Substitutions in an antibody Fv modelled against GemA

The starting design was an antibody Fv set against a mostly helical surface of regulatory protein GemA from Gracilinema caldarium, whose sequence here may represent a single domain. Nothing was measured in a binding experiment; all structures and effects came from a structure prediction model.

Target: MESLQKQTWMKLIHTARRQLNLDDEAYRSILQGAAGVASSKDLQTSNQFDEVMKAFKNLGFRYRQKQEVILPNRASKAQIAYIKKLWDLGSRTKTEAGLRHFLQRIAHVDHVNFLTKQQASAVILALQDVTKKAQKEEPNQDSIK

Starting design: VH: DVQLQESGPGLVKPSQSLSLTCSVTGYSITSAFNWNWIRQFPGNKLEWMGYIGYDGNTRYNPSLKNRVSITRDTSKNQFFLKLNSVTAEDTARYYCTREIFGFDYWGQGTLVTVSA VL: DIVMTQSQKFMSTSVGDRVSITCKASQNVNEFVAWYQQKPGQSPKLLIYSASSRHTGVPDRFTGSGSGTDFTLTINNMKSEDLADYFCQQDDGYPLTFGAGTKLELK

Backbone model:
């Protein structure tokens, strides 16, 4: 599996290893201690990743001024903004936990920033379906539009 | 208008495989959503069996993982259920459904009886 | 597996009443509960998703509430057409699981 989320995790972990100048023994010890895995490829959850990065940060890891992770096929800023807008327009109750749950269910990622262009298109289509239906349910608007 | 319709044999002998087709109209199964199979036993108990997503990914109920598979034919806009090694306990009404914000579209369901 | 418990199998009611059907999850499922109505010979129909979001075409007299482990479907001003089986369902975790149902009957 090579989700954009997992690709991001691996790039950041390897950046931290390089910055901290960790040999293989120390690096694997940190992964095992923080997340219970032998390799960054074996990370399964965002909590595991967060614990690993916390451990690196405690050892002195710092992002440099212009550190960016380049992700191929990333959803555009316009797609992400539109998803957030559609989410806010949907049902009466919208939460960030609700959005994360939906993204996990449809795209297997925890945040809009990890969507590919294709995944973002599917998310938009699903949200448009729900949003159009919710807007049509006003008492003064019948089922036909 | 989204419509789902189940088809397949209504009678299956023990130890054989159950195979069902869901035909979807009004929405492409590759556009979005998860496309699910749910069964309802005598006595009305509902059990989620699994799905195939718009992207082709599958997930199965662990209680069935060794016996169940879900596949699709995107050119016909159909997805399929196969349940192996059936017993009388698999007698149920089988539904196909669409899901992300609840199971919002259901087929009429098809009764499958497993009997010698 | 997350167990969804509907403690009342049957509920007797009268037209015009306010009816509340309860559902309890065996663990925290946040707001990720849906409710379905099923009439004899029909497929289930979605009423509520995400605890309180009403599905398209569902009358305002149906409301959902709750979070965590305790959830309620309330029917205000009960009508004869509301006599049916009602099921709760969680989608917080896999496998997705349903309650055993509550049958709403006339007194």
């Amino acid at each position: 599996m090579e989700s954009l989320q997992k690709q991001t995790w691996m790039k950041l972990i390897h950046t931290a290893r390089r910055q901290l100048n960790l040999d293989d023994e120390a690096y694997r010890s940190i992964l095992q201690g923080a997340a219970g895995v032998a390799s960054s490829k074996d990370l399964q959850t965002s909590n595991q990743f967060d614990e690993v990065m916390k451990a690196f940060k405690n050892l002195g890891f710092r992002y440099r001024q212009k550190q960016e992770v380049i992700l191929p096929n990333r959803a555009s800023k316009a797609q992400i903004a539109y998803i957030k807008k559609l989410w806010d327009l949907g049902s009466r109750t919208k939460t960030e936990a609700g959005l994360r749950h939906f993204l996990q269910r449809i795209a297997h990622v925890d945040h809009v920033n990890f969507l590919t262009k294709q995944q973002a298109s599917a998310v938009i289509l699903a949200l448009q379906d729900v949003t159009k239906k919710a807007q049509k349910e006003e008492p003064n608007q019948d089922s036909i539009k | 208008d989204v419509q789902l319709q189940e088809s397949g044999p209504g009678l299956v002998k023990p130890s054989q495989s159950l195979s069902l087709t869901c035909s979807v109209t009004g929405y492409s199964i590759t556009s979005a959503f998860n496309w699910n199979w749910i069964r309802q036993f005598p006595g009305n108990k509902l059990e989620w069996m699994g799905y195939i997503g718009y992207d082709g990914n599958t997930r199965y109920n662990p209680s069935l993982k060794n016996r169940v598979s879900i596949t699709r034919d995107t050119s016909k806009n159909q997805f399929f259920l196969k349940l192996n090694s059936v017993t009388a306990e698999d007698t149920a009404r089988y539904y196909c459904t669409r899901e992300i914000f609840g199971f919002d579209y259901w087929g009429q369901g098809t009764l499958v009886t497993v009997s010698a | 597996d997350i167990v969804m418990t509907q403690s009342q199998k049957f509920m007797s009611t009268s037209v015009g009443d306010r009816v509340s059907i309860t559902c309890k999850a065996s663990q925290n499922v946040n707001e990720f509960v849906a409710w379905y109505q099923q009439k004899p010979g029909q497929s289930p129909k979605l009423l509520i998703y995400s605890a309180s979001s009403r599905h398209t075409g569902v009358p305002d007299r149906f409301t959902g509430s709750g979070s965590g482990t305790d959830f309620t479907l309330t029917i205000n001003n009960m009508k004869s057409e509301d006599l049916a089986d009602y099921f709760c369902q969680q989608d917080d975790g896999y496998p997705l699981t349903f309650g055993a149902g509550t049958k709403l009957e006339l007194k």

Residues were numbered sequentially along each chain, not by an antibody convention. Target Arg105 formed salt bridges with heavy Glu99 and light Asp91, and hydrogen bonds with light Tyr94 and, through its backbone, heavy Asn34. Heavy Ala32, Phe33, Tyr54, Ile100 and Phe101 covered a nonpolar patch made of target Phe102, Ile106, Ala122, Ala126 and Val130. The base of CDR-H3 met the charges of target Asp129 and Lys133, while light Phe32 lay against target Gly98 and His101. This design served as the initial parent sequence, to be replaced whenever a variant was predicted to improve on it.

Heavy p.Tyr105Asn replaced a CDR-H3 tyrosine that rested against target Lys133 and hydrogen-bonded to it. Predicted affinity decreased sharply, and the substitution was dropped. The variant could not be placed reliably on the target, so its contacts were unknown. Asparagine may have been too short to support the lysine as the ring had.

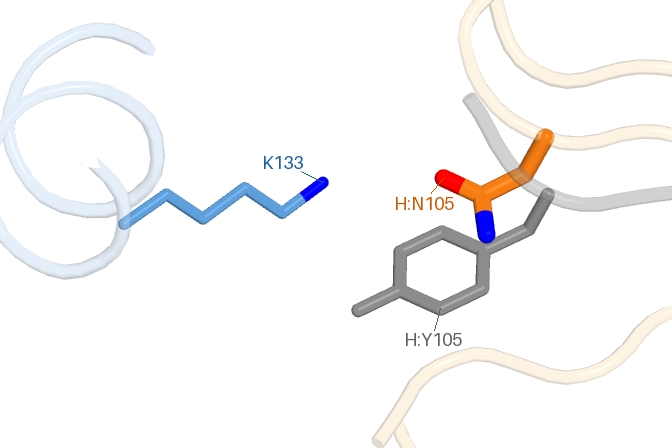
Heavy p.Tyr105Asn beside target Lys133, with the old side chain in gray, the new one in orange and the target in blue. Here and below, any dashes link polar atoms that lie close in one sampled model; the description keeps to bonds found in a majority of the models.

Heavy p.Phe33Gly removed a CDR-H1 ring that lay against target Ala126 and Asp129. This variant was expected to be a weaker binder and was not kept. Glycine only grazed target Ile106, and heavy Ile100 traded its packing on target Arg105 and Ile106 for Ala126, which heavy Phe101 no longer covered. The ring probably helped to position CDR-H3 as well as making contacts of its own.

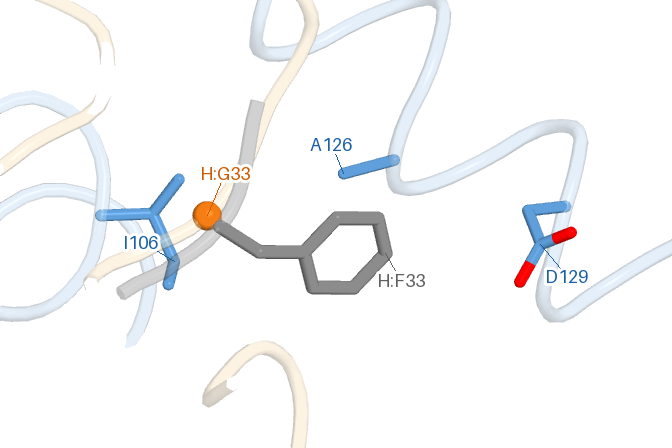
Heavy p.Phe33Gly with target Ile106, Ala126 and Asp129.

Heavy p.Ala32Gly took away the neighbouring CDR-H1 methyl group, at a position touching target Ala122 and Ala126. The substitution was expected to reduce affinity greatly, and alanine stayed. No dependable binding orientation emerged. Plausibly the methyl filled a small space against the target helix, and glycine also made the loop more flexible.

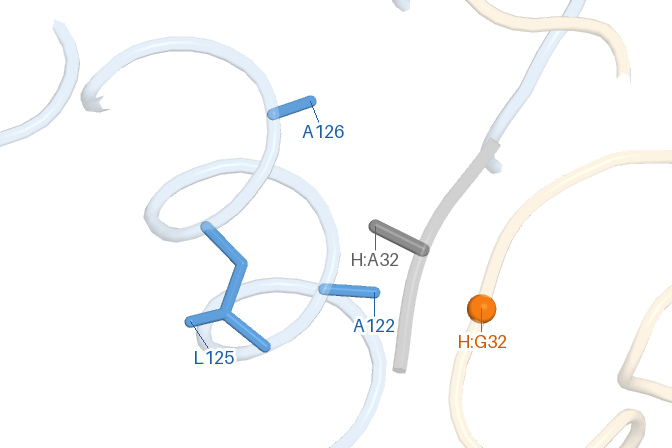
Heavy p.Ala32Gly with target Ala122, Leu125 and Ala126.

Heavy p.Tyr105Arg put a positive side chain in place of the CDR-H3 tyrosine contacting target Lys133. Predicted affinity decreased, leaving the parent sequence unchanged. Arginine sat near the lysine without the former packing or hydrogen bond, and the like charges probably repelled. Both replacements at this position were consistent with a useful role for the tyrosine ring.

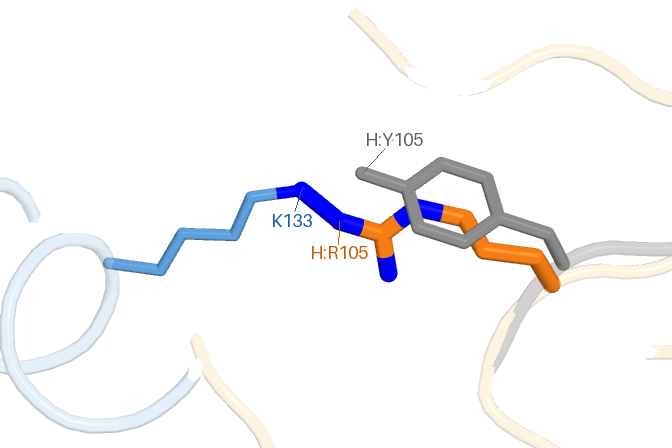
Heavy p.Tyr105Arg with target Lys133.

Light p.Glu31Pro altered a CDR-L1 residue in only marginal contact with target Thr95 and Gly98. A weaker binder was expected, so glutamate was retained. Proline made no consistent contact with the target. So small a change in contacts hardly explained the result, although proline may have constrained the loop unfavorably.

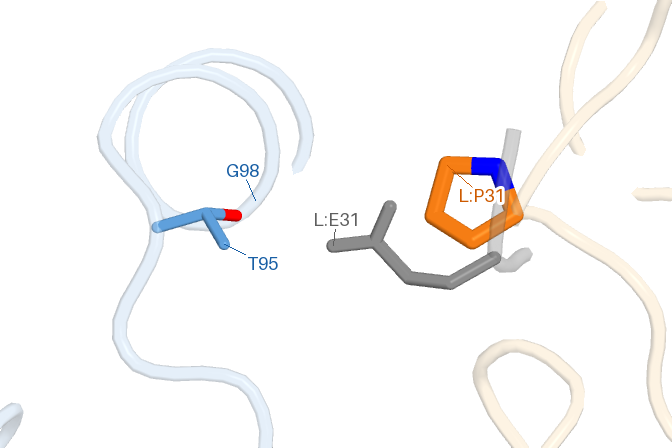
Light p.Glu31Pro with target Thr95 and Gly98.

Heavy p.Arg98Tyr exchanged the CDR-H3 arginine that formed a salt bridge with target Asp129 and lay near the like charge of target Lys133. The predicted decrease in affinity was large, and the variant was set aside. Its position on the target was too uncertain to interpret. Neutral tyrosine could not reproduce the salt bridge, which likely mattered more than any relief of repulsion from the lysine.

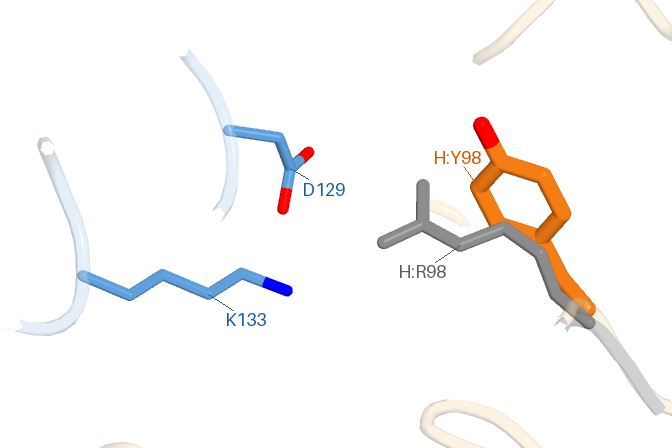
Heavy p.Arg98Tyr, superimposed on the parent's pose, with target Asp129 and Lys133.

Heavy p.Phe33Ala trimmed the CDR-H1 side chain on target Ala126 and Asp129 to a methyl group. This was expected to reduce affinity and was not carried forward. Alanine scarcely reached target Ile106, and the Fv shifted. Heavy Asn34 and Asp55 gained hydrogen bonds to target His108, but heavy Tyr54 came away from target Ile106, and heavy Ile100 from target Phe102 and Arg105. The new bonds apparently did not make up for the lost packing.

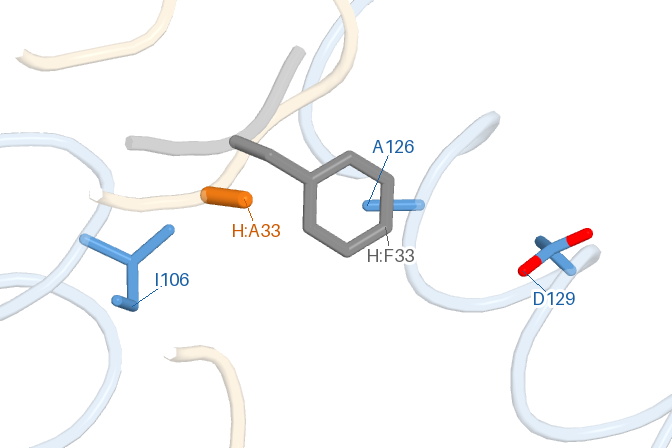
Heavy p.Phe33Ala with target Ile106, Ala126 and Asp129.

Heavy p.Tyr51Lys changed a CDR-H2 residue that just brushed target His108. Predicted affinity was essentially unchanged, and the parent sequence stood. Lysine touched the histidine just as lightly. Heavy Asp55 gained a hydrogen bond to it and heavy Asn57 packed against it, while light Asp91 lost its packing on target Arg105. The position seemed peripheral enough to accept either side chain.

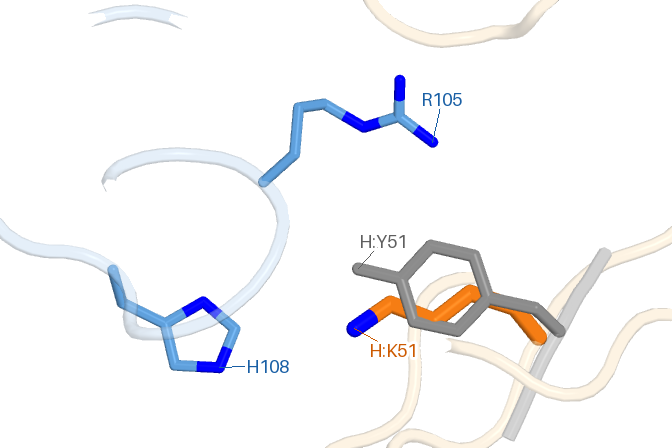
Heavy p.Tyr51Lys with target Arg105 and His108.

Heavy p.Ile100Asn introduced an amide into CDR-H3 where isoleucine had packed against target Phe102, Arg105 and Ile106. The substitution was expected to enhance affinity, and this variant became the parent sequence. Asparagine lay against target Ala126 and hydrogen-bonded to its backbone. Heavy Phe101 gave up its contact with that alanine, and heavy Ala32 gained one with target Leu125. A well-placed bond to the main chain appeared to be worth more here than the isoleucine's nonpolar contacts.

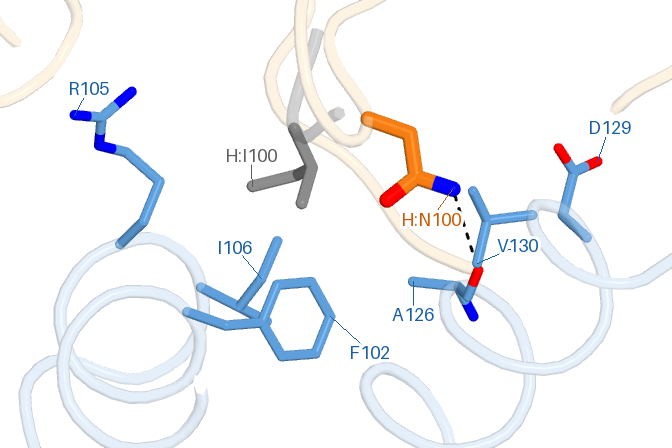
Heavy p.Ile100Asn with target Phe102, Arg105, Ile106, Ala126, Asp129 and Val130.

Heavy p.Tyr54Asp replaced a CDR-H2 ring that, in the new parent, rested on target Gln118 and Ala122. The variant was expected to be a much weaker binder and was discarded. Aspartate made only glancing contact with target Ile106 and Ala122. Elsewhere, heavy Tyr51 gained a hydrogen bond to target His108 and light Ser53 lost its packing on target Arg92. A short, charged side chain was probably a poor cover for the nonpolar surface beneath the ring.

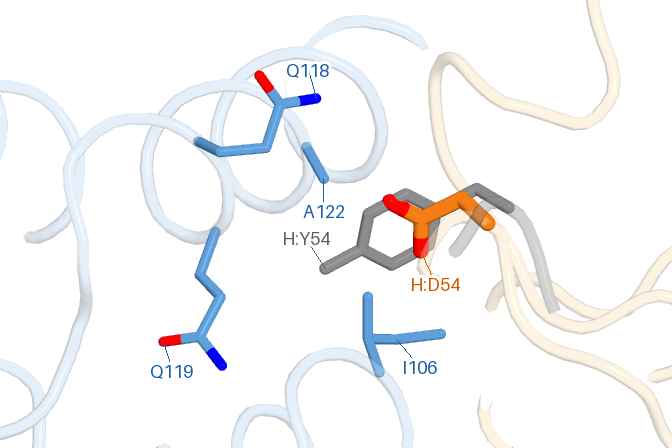
Heavy p.Tyr54Asp with target Ile106, Gln118, Gln119 and Ala122.

Heavy p.Asn100Pro substituted the CDR-H3 asparagine bonded to the backbone of target Ala126. Predicted affinity decreased, so asparagine remained. The Fv moved, proline settled against target Phe102 and Arg105, and heavy Ala32 slipped from target Leu125 back to Ala126. These contacts resembled those seen with isoleucine. Neither nonpolar side chain could donate a hydrogen bond, which supported that bond as the source of asparagine's advantage.

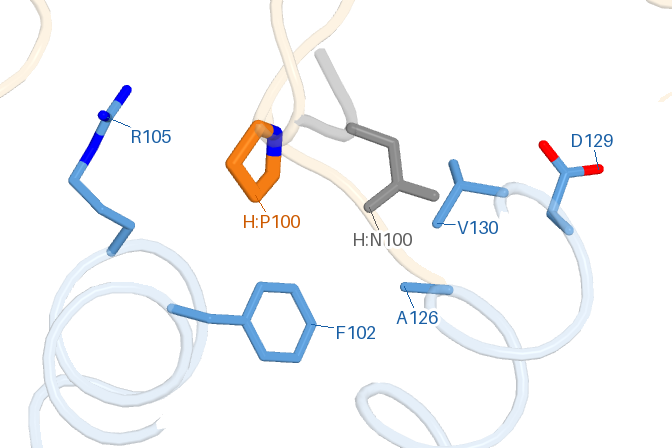
Heavy p.Asn100Pro with target Phe102, Arg105, Ala126, Asp129 and Val130.

Light p.Asp91Ile changed a CDR-L3 residue that lay against target Arg105 and made backbone hydrogen bonds with target His101 and Arg105. A steep decrease in affinity was predicted, and aspartate was kept. Isoleucine held only the bond to the histidine, and light Tyr94 also lost its hydrogen bond to the arginine. New heavy-chain bonds to target His108 and Arg105 evidently did not compensate. Removing a negative charge likely disrupted the polar network around the arginine.

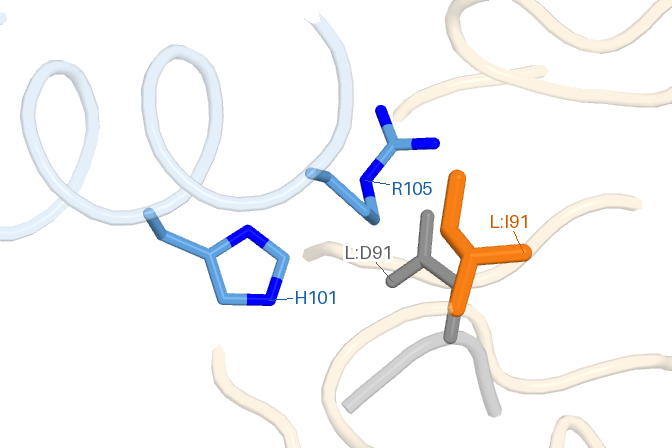
Light p.Asp91Ile with target His101 and Arg105.

Heavy p.Phe33Ile swapped the CDR-H1 ring on target Ala126 and Asp129 for a branched aliphatic side chain. It was expected to reduce affinity substantially and was not adopted. Isoleucine packed against target Ile106 instead, heavy Asn100 lost its packing on target Ala126, and heavy Ala32 moved from target Leu125 to Ala126. Together with the glycine and alanine variants, this suggested that the site needed the ring's reach and shape, beyond simple hydrophobicity.

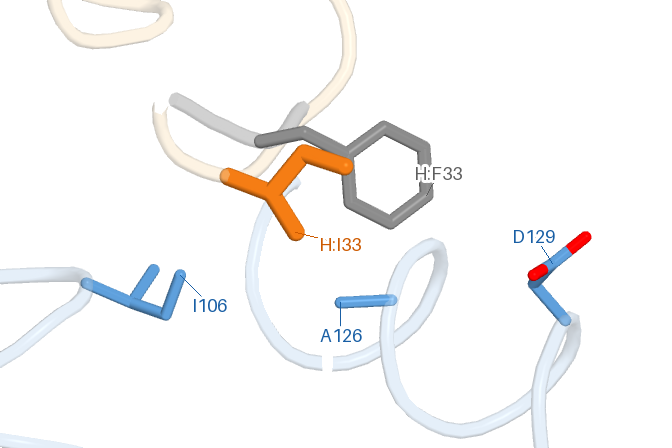
Heavy p.Phe33Ile with target Ile106, Ala126 and Asp129.

Light p.Ser53Asp added a negative charge to CDR-L2, where serine touched Arg92 in a target loop. Predicted affinity increased, and the substitution joined heavy p.Ile100Asn in the parent sequence. Aspartate kept the arginine contact and also reached target Thr93, hydrogen-bonding to both its side chain and its backbone. Those bonds probably anchored the loop. The nearby positive charge may have helped, although no salt bridge was seen.

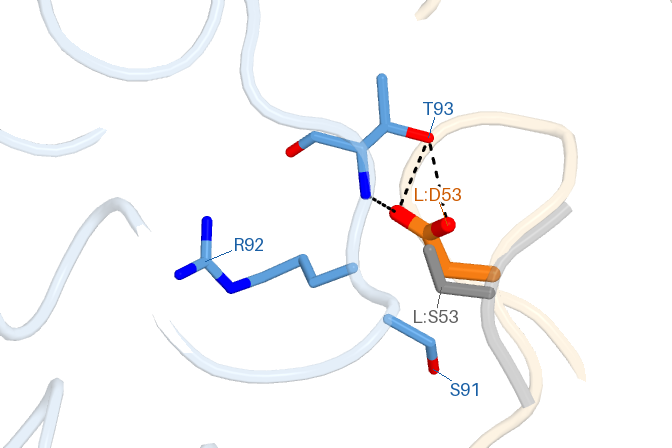
Light p.Ser53Asp with target Ser91, Arg92 and Thr93.

Light p.Phe32Arg replaced the CDR-L1 ring lying on target Gly98 and His101. The result was expected to be a far weaker binder, and phenylalanine stayed. The prediction gave no trustworthy arrangement of the complex. A flat ring plausibly suited the helix surface left open by the glycine, whereas arginine would have brought a flexible positive group near target Arg105.

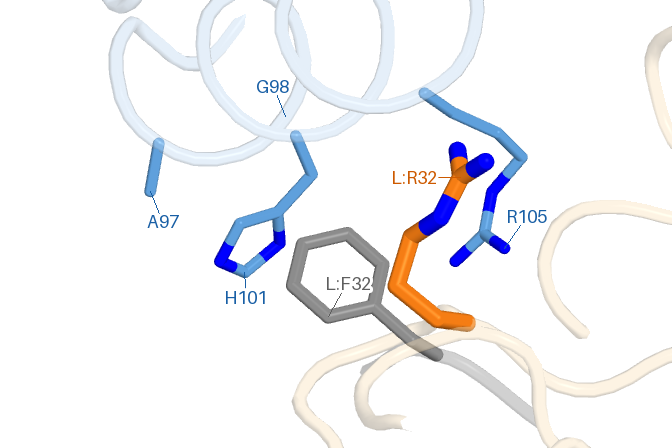
Light p.Phe32Arg with target Ala97, Gly98, His101 and Arg105.

The best design overall was heavy p.Ile100Asn / light p.Ser53Asp. It was expected to be a much stronger binder than the starting design, and its interface was modelled with confidence. In it, heavy Phe101 packed among target Trp87, Arg92, Phe102, Leu127 and Val130, light Tyr49 touched target Arg92, and light Glu31 hydrogen-bonded to target Thr95.

Final design: VH: DVQLQESGPGLVKPSQSLSLTCSVTGYSITSAFNWNWIRQFPGNKLEWMGYIGYDGNTRYNPSLKNRVSITRDTSKNQFFLKLNSVTAEDTARYYCTRENFGFDYWGQGTLVTVSA VL: DIVMTQSQKFMSTSVGDRVSITCKASQNVNEFVAWYQQKPGQSPKLLIYSASDRHTGVPDRFTGSGSGTDFTLTINNMKSEDLADYFCQQDDGYPLTFGAGTKLELK

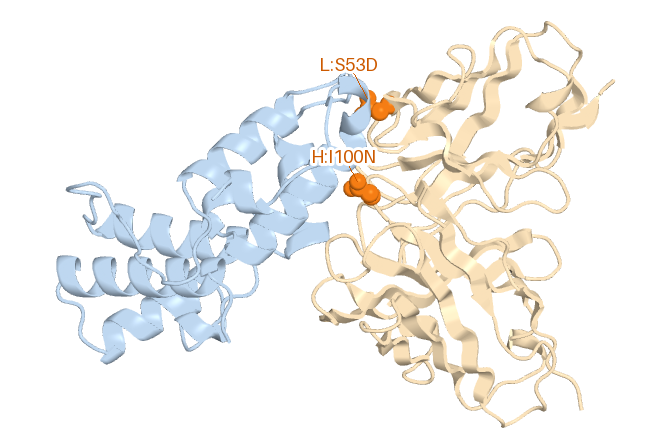
The whole final complex, with the target in pale blue, the binder in pale orange and the side chains from heavy p.Ile100Asn / light p.Ser53Asp as orange spheres.

Taken together, the predictions favored a binder that covered the target's helices with aromatic rings at heavy 33, heavy 54 and light 32, with alanine fitted closely at heavy 32. They favored complementary charges, with light Asp91 beside target Arg105 and heavy Arg98 opposite target Asp129. Heavy Glu99, heavy Phe101 and light Tyr94 also carried the interface but were never varied. Tyrosine was preferred at heavy 105 in the starting design, although it was not among the final contacts. The predicted gains came from short polar side chains able to bond to the target backbone: asparagine at heavy 100 for target Ala126, and aspartate at light 53 for target Thr93. The predictions weighed against replacing the tested contact rings with smaller or charged side chains, removing the tested charge partners, and placing glycine at heavy 32 or 33 or proline at heavy 100 or light 31.